The surface covered by the nanobody was largely helical, formed by two stretches of a bacterial DUF3263 domain-containing protein and the loops beside them. It combined small and aliphatic side chains with a tryptophan and several glutamates and arginines.

The target sequence was: MGGDGGLTGEEVAVLALERRGWATPGAKERAIREELGLAPVRYYQLLNALLDAPRALAHDPVTVNRLRRVREVRRAERA

The starting nanobody sequence was: QVQLQESGGGLVQAGGSLRLSCAASGRISPILSMGWYRQAPGKEREFVATITIGGRTKYADSVKGRFTISRDNAKNTVYLQMNSLKPEDTAVYYCAASTSFNKNLGEKDDRVDYWGQGTQVTVSS

Modelled complex:
């Protein structure tokens, strides 16, 4: 998966996990730890960087745009 | 469709080393875990080692400390460095991959989405 629009395999996997969706926060965290083998801190660092990356938007615009909107709502609620 | 191609097998004397490689090609989105299983004549296929895309590894007890699994995500390639080889390591080694969430590769081979053709490793006394 490396070189797919310039994303690393890890980056593609992070977007795929977000695209799949999860019934509970616990199920999502288990998938992060067990399926990807990433610490949650690392996972969210990758995701946050991806949301600002044009490469990620080009790769999966539906997922990235959805998550950008969620982030904008959360930022507005705290402002 | 994913195709897996192993290389690096061969004949080696006990105490020696080999490095297996397995390159994945075809439609890939993404390969969440890769691994190696082996089958000796007259025995069931057994787990050797797995690695997730994030680098988390697992090993069979019989190979811990002697074998190291690694992967290059840019090349979609998994490697198995086999050191201190013993005659009981003689087997056909199969590359395996999973592309499905909730189907991590593990000790049982029932979660494998794709298998390679196998590469023979023979360790002589």
């Amino acid at each position: 998966m490396g070189g797919d629009g310039g994303l690393t395999g890890e980056e593609v996997a992070v977007l795929a996990l977000e695209r799949r969706g999860w019934a509970t926060p616990g199920a999502k965290e288990r998938a992060i730890r067990e399926e990807l083998g990433l610490a949650p801190v690392r996972y969210y660092q990758l995701l946050n960087a991806l949301l600002d990356a044009p490469r990620a938007l080009a790769h999966d615009p539906v997922t990235v745009n959805r998550l950008r909107r969620v982030r904008e709502v959360r930022r507005a609620e705290r402002a | 469709q994913v195709q897996l191609q192993e290389s690096g097998g061969g004949l080696v004397q006990a105490g020696g080393s080999l490095r297996l490689s397995c390159a994945a090609s075809g439609r890939i989105s993404p390969i969440l875990s890769m691994g190696w299983y082996r089958q000796a004549p007259g025995k069931e296929r057994e787990f050797v080692a797995t690695i997730t895309i994030g680098g988390r590894t697992k090993y069979a007890d019989s190979v811990k400390g002697r074998f190291t699994i690694s992967r290059d995500n840019a090349k979609n390639t998994v490697y198995l460095q086999m050191n201190s080889l013993k005659p009981e390591d003689t087997a056909v080694y199969y590359c395996a991959a999973s592309t499905s969430f909730n189907k991590n590769l593990g000790e049982k081979d029932d979660r494998v989405d794709y298998w390679g053709q196998g590469t023979q490793v023979t360790v002589s006394s």

All structures and binding outcomes came from computational predictions of the interface, not from measurement. Residues were numbered sequentially along each chain rather than by an antibody scheme.

In the starting model, P30 of the binder's CDR1 rested on target V12 and A13. CDR2 met target G9, E10 and A13 as well as the segment from R33 to G37, while CDR3 covered the patch around target L17 and W22 and reached E34 and E35. Each variant was built on the best design so far, termed the template, and compared with it.

The CDR3 substitution N102L was predicted to bind worse than the starting design. N102 had formed a hydrogen bond to target E35 through its backbone, and the variant could not be placed reliably on the target. Since leucine retains the same backbone groups, the asparagine side chain may have mattered indirectly, by supporting the local shape of the loop.

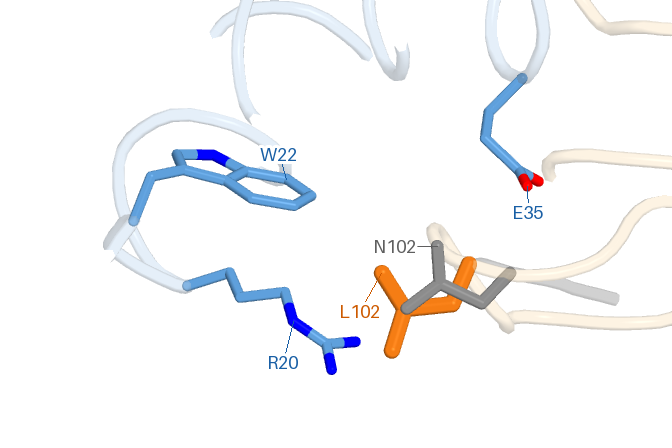
N102L is shown near target R20, W22 and E35, with the old side chain in gray, the new one in orange and target residues in blue. The close-ups each come from a single predicted structure, whose polar contacts are dashed; a bond that most other predictions lack is treated as absent in the text.

Combining L32V in CDR1 with N102R was also computed to be unfavorable. Binder L32 had only grazed target A13, E35 and L36, and no dependable pose showed whether position 102 kept its bond to E35. A positive charge near that glutamate was evidently not sufficient to improve this variant, although the effects of the two substitutions could not be separated.

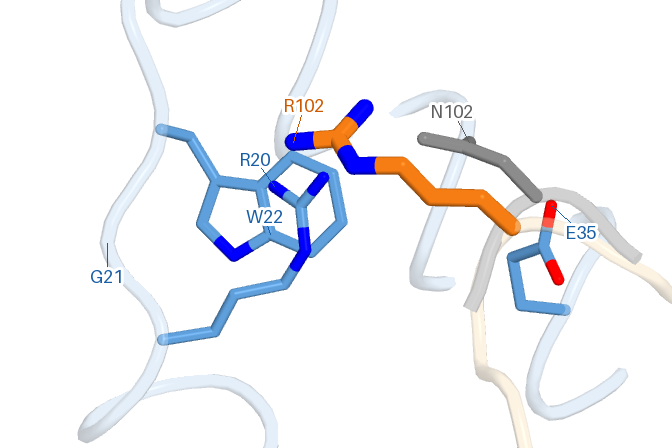
N102R is laid onto the template's pose beside target R20, G21, W22 and E35.

A variant carrying T52G in CDR2 and K103G in CDR3 was predicted to bind worse. The hydroxyl of T52 had been hydrogen-bonded to the backbone of target L36, whereas K103 had made only marginal contact with target E35. The new binding geometry was uncertain, but glycine cannot supply that hydroxyl, making its loss a plausible contributor.

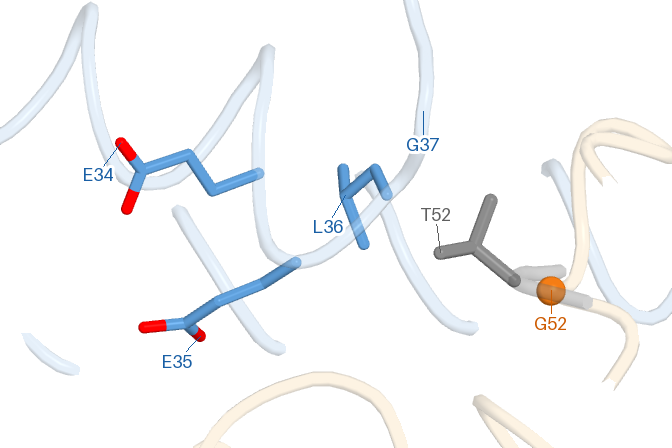
T52G is shown with target E34, E35, L36 and G37.

P30Y together with N102Y was computed to be unfavorable. The compact proline had lain against target V12 and A13, and the asparagine backbone had bonded to target E35. Neither tyrosine could be located with confidence. Either ring might have been too bulky for its site, and the loss of proline might also have loosened CDR1.

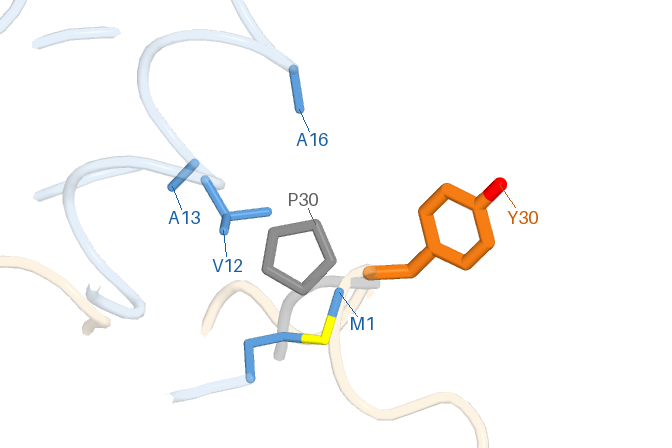
P30Y is superimposed on the template's pose near target M1, V12, A13 and A16.

Predicted binding was also worse for the conservative pair L32V and T52S. Both shortened side chains next to target L36, which L32 had brushed and T52 had hydrogen-bonded, and the resulting complex was poorly defined. Serine preserves a hydroxyl, so the cost may have come from losing the threonine methyl group, from the shorter reach of valine, or from both.

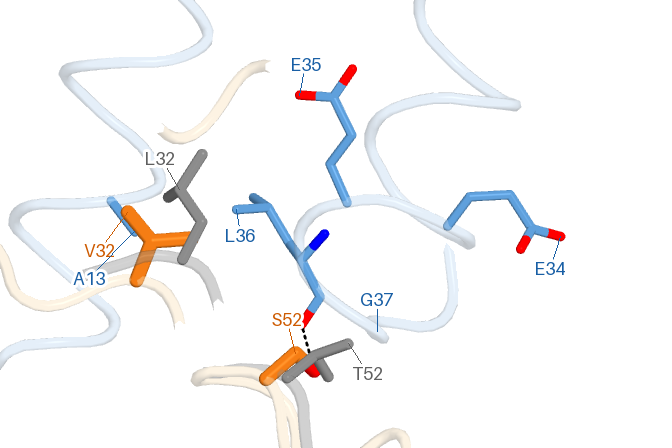
T52S and L32V are shown with target A13, E34, E35, L36 and G37.

On its own, S100Y in CDR3 was computed to be unfavorable. The serine had scarcely touched target E35, and the tyrosine variant had no trustworthy pose, so the contacts did not explain the result. One possibility was that a large ring disturbed the neighboring binder residues F101 and N102.

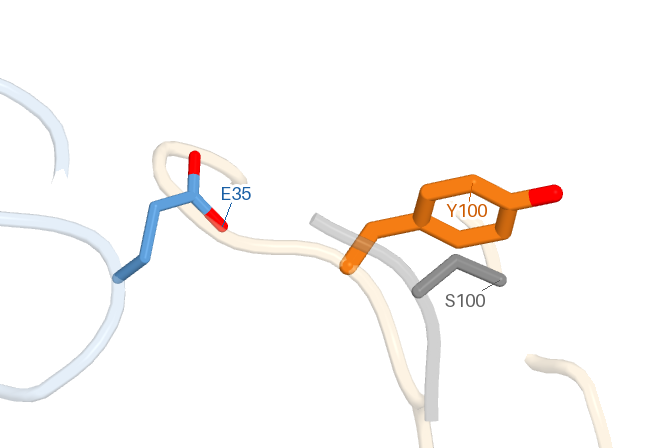
S100Y is laid onto the template's pose next to target E35.

The G54Y variant, altered in CDR2, was predicted to bind worse. G54 had approached target L36 closely enough to form a hydrogen bond between the two backbones. Glycine suits such an approach because it has no side chain and adopts conformations that other residues resist. Tyrosine probably interfered with this fit, although its own placement remained unresolved.

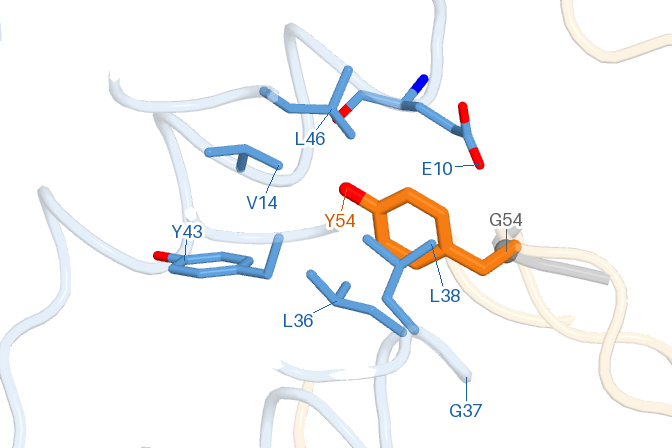
G54Y is overlaid on the template's pose among target E10, V14, L36, G37, L38, Y43 and L46.

P30V was computed to be unfavorable as a single substitution. Valine is nonpolar and close to proline in size, yet no reliable model showed it taking over the packing on target V12 and A13. This suggested that the shape of the proline ring, or its restraint of the CDR1 backbone, mattered beyond hydrophobicity alone.

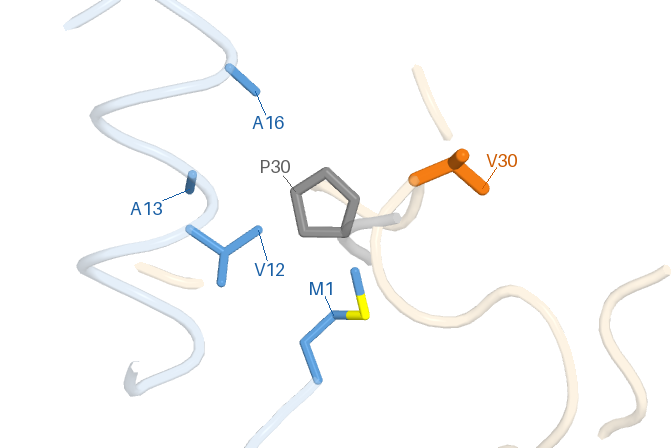
P30V is placed on the template's pose beside target M1, V12, A13 and A16.

With I53E in CDR2, the nanobody was predicted to bind worse. The isoleucine had bridged both stretches of the target, packing against G9, E10 and A13 on one and L36 on the other. The variant gave no well-defined complex. A carboxylate would be expected to suit this site poorly, being partly buried against nonpolar groups and close to the like charge of target E10.

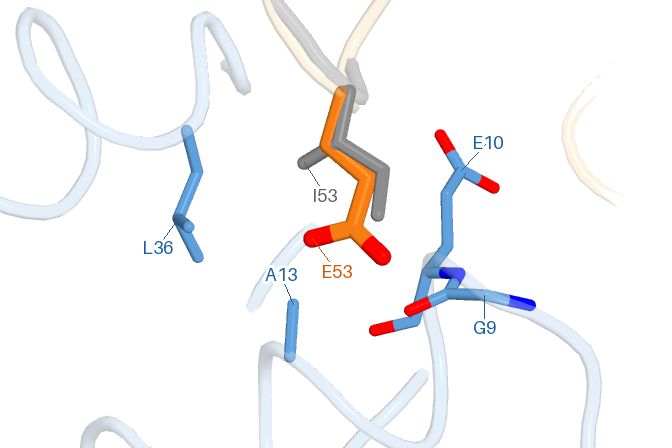
I53E is laid onto the template's pose with target G9, E10, A13 and L36.

The aromatic exchange F101W in CDR3 was computed to be unfavorable, and the starting design remained the template. F101 had nestled among target A16, L17, R20, W22 and E35, whereas the tryptophan could not be positioned reliably. The site may have accommodated a phenyl ring while leaving too little room for the larger indole.

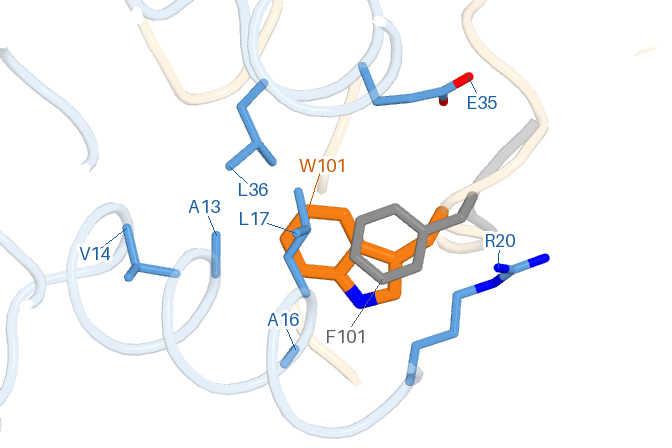
F101W is superimposed on the template's pose among target A13, V14, A16, L17, R20, E35 and L36.

K103G alone was predicted to bind better and was carried into the template. Where the lysine had only skimmed target E35, the glycine formed a backbone hydrogen bond to it, and binder T52 gained packing against target L36 and G37. Removing the side chain probably allowed CDR3 to turn its main chain toward the glutamate. The result also pointed to T52G as the liability in the earlier pairing of the two substitutions.

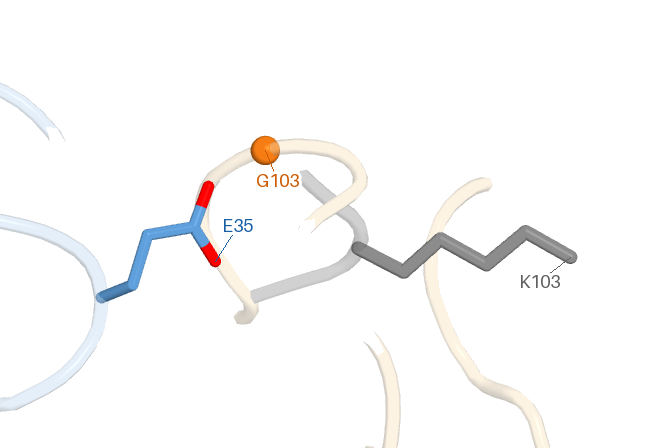
K103G is shown beside target E35.

On this new template, N104S in CDR3 was computed to be favorable and was retained. N104 had bonded to the backbone of target E34 in the starting model, but by this stage it made only slight contact with E34 and E35, as did the serine. The gain appeared elsewhere, in a hydrogen bond from the backbone of binder F101 to target R20. A smaller residue may therefore have let the loop settle differently.

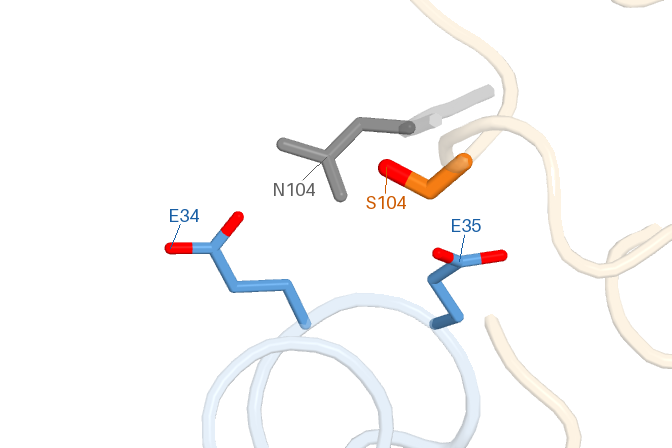
N104S is shown with target E34 and E35.

The variant combining R56L in CDR2 with S104G was predicted to bind better and became the template. R56 had been hydrogen-bonded to the backbone of target R33, whereas leucine packed against target G37, whose lack of a side chain leaves room for a nonpolar group. G104 kept only a glancing contact with target E35. The benefit could have come from the leucine packing, from greater freedom in CDR3, or from both.

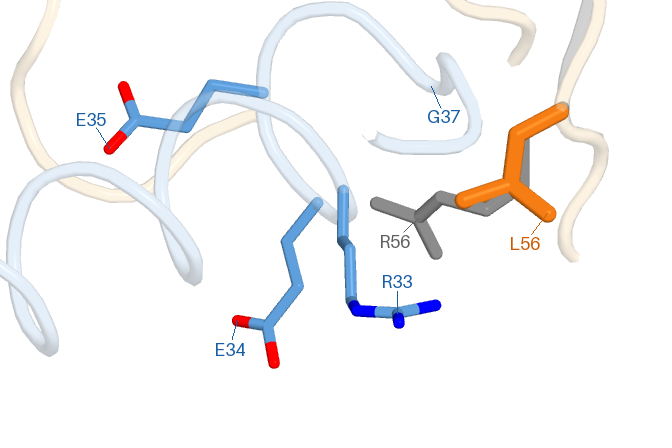
R56L is shown with target R33, E34, E35 and G37.

Introducing P30R and L32N together gave a variant predicted to bind far worse. The proline had covered target V12 and A13, and the leucine had lain at the edge of target A13, E35 and L36. No credible pose was obtained for their replacements. Charged and polar groups were probably ill matched to this mostly nonpolar patch, though neither substitution could be blamed individually.

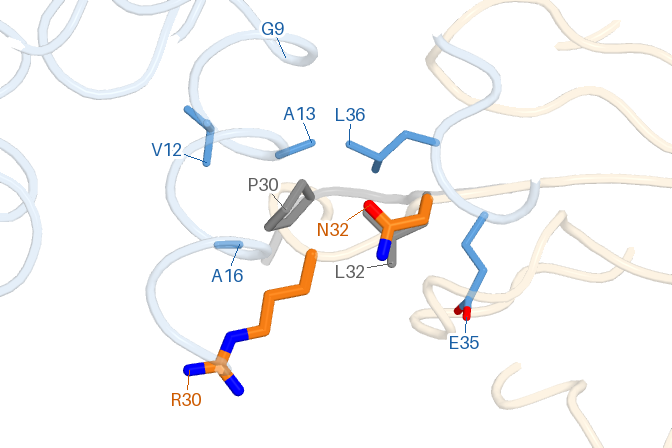
P30R and L32N are laid onto the template's pose near target G9, V12, A13, A16, E35 and L36.

G103Y was computed to be strongly unfavorable. The backbone hydrogen bond to target E35 was present both before and after, so the contacts did not account for the loss. Because lysine and tyrosine both fared worse than glycine here, a reasonable inference was that a large side chain strained or crowded this part of CDR3.

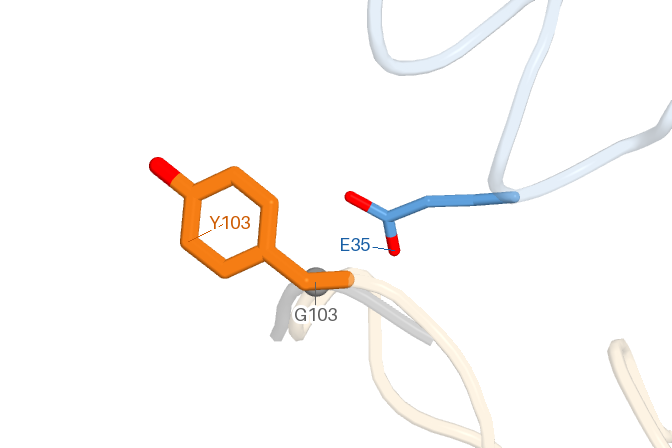
G103Y is shown next to target E35.

The T52L variant was predicted to bind worse than the template. Threonine had both packed against target L36 and hydrogen-bonded to its backbone. Leucine spread across target E35, L36 and G37 but could not make that bond, and the broader packing apparently failed to compensate.

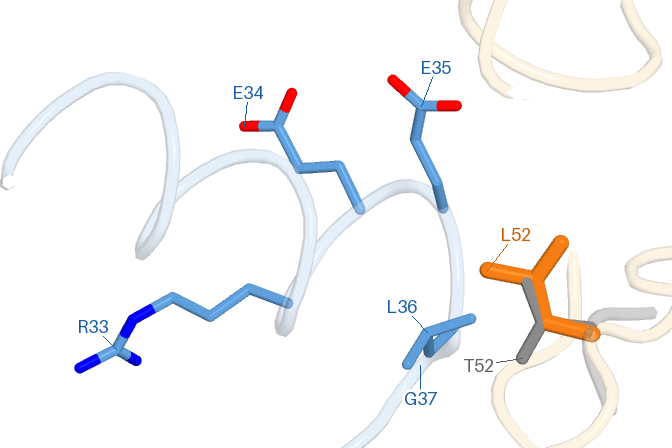
T52L is shown with target R33, E34, E35, L36 and G37.

T52V paired with S100K was computed to be unfavorable. Valine, which resembles threonine in shape, packed against target E35 and L36 without the hydrogen bond. K100 remained as peripheral to target E35 as the serine had been, despite its complementary charge, and binder L56 shifted from target G37 to E34. The missing hydroxyl was a likely cause, consistent with T52L, although a contribution from the lysine could not be excluded.

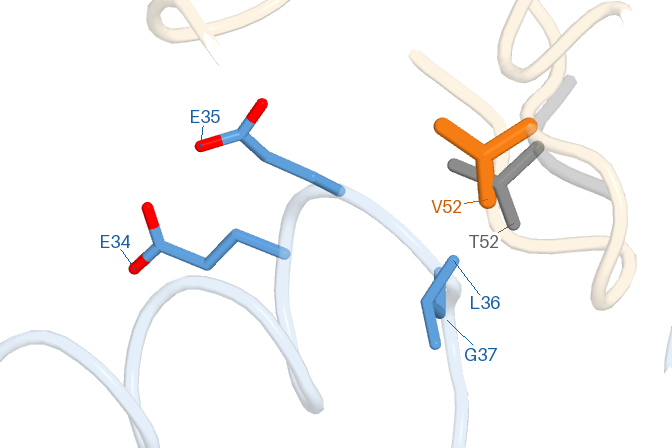
T52V is shown with target E34, E35, L36 and G37.

The best design overall carried R56L, K103G and N104G relative to the starting nanobody. It was predicted to bind far better than the start, and its interface was modelled with confidence.

Its sequence was: QVQLQESGGGLVQAGGSLRLSCAASGRISPILSMGWYRQAPGKEREFVATITIGGLTKYADSVKGRFTISRDNAKNTVYLQMNSLKPEDTAVYYCAASTSFNGGLGEKDDRVDYWGQGTQVTVSS

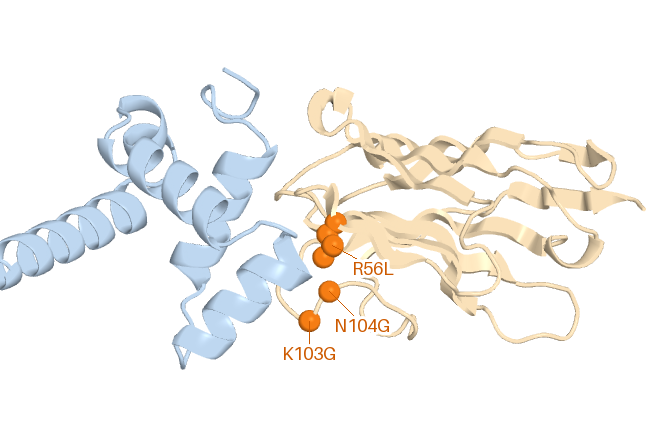
The whole final complex is shown with the target in pale blue, the binder in pale orange and the side chains that differ from the start as orange spheres.

Taken together, the predictions favored a binder that laid closely fitting nonpolar side chains on the target's helices. These were proline at position 30 against target V12 and A13, isoleucine at 53 against target G9, E10, A13 and L36, and phenylalanine at 101 in the site around target L17, R20 and W22. Along the backbone of target L36, they favored the hydroxyl of binder T52 and the unobstructed main chain of G54. Leucine at 56 covered target G37, although its benefit was seen only together with G104.

Target E35 and R20 were hydrogen-bonded by the CDR3 backbone, an arrangement modelled best with asparagine at 102, glycine at 103 and small residues at 100 and 104. The predictions disfavored replacing P30, removing the hydroxyl at 52, placing a negative charge at 53, enlarging the ring at 101, or adding bulk at 54, 100 or 103.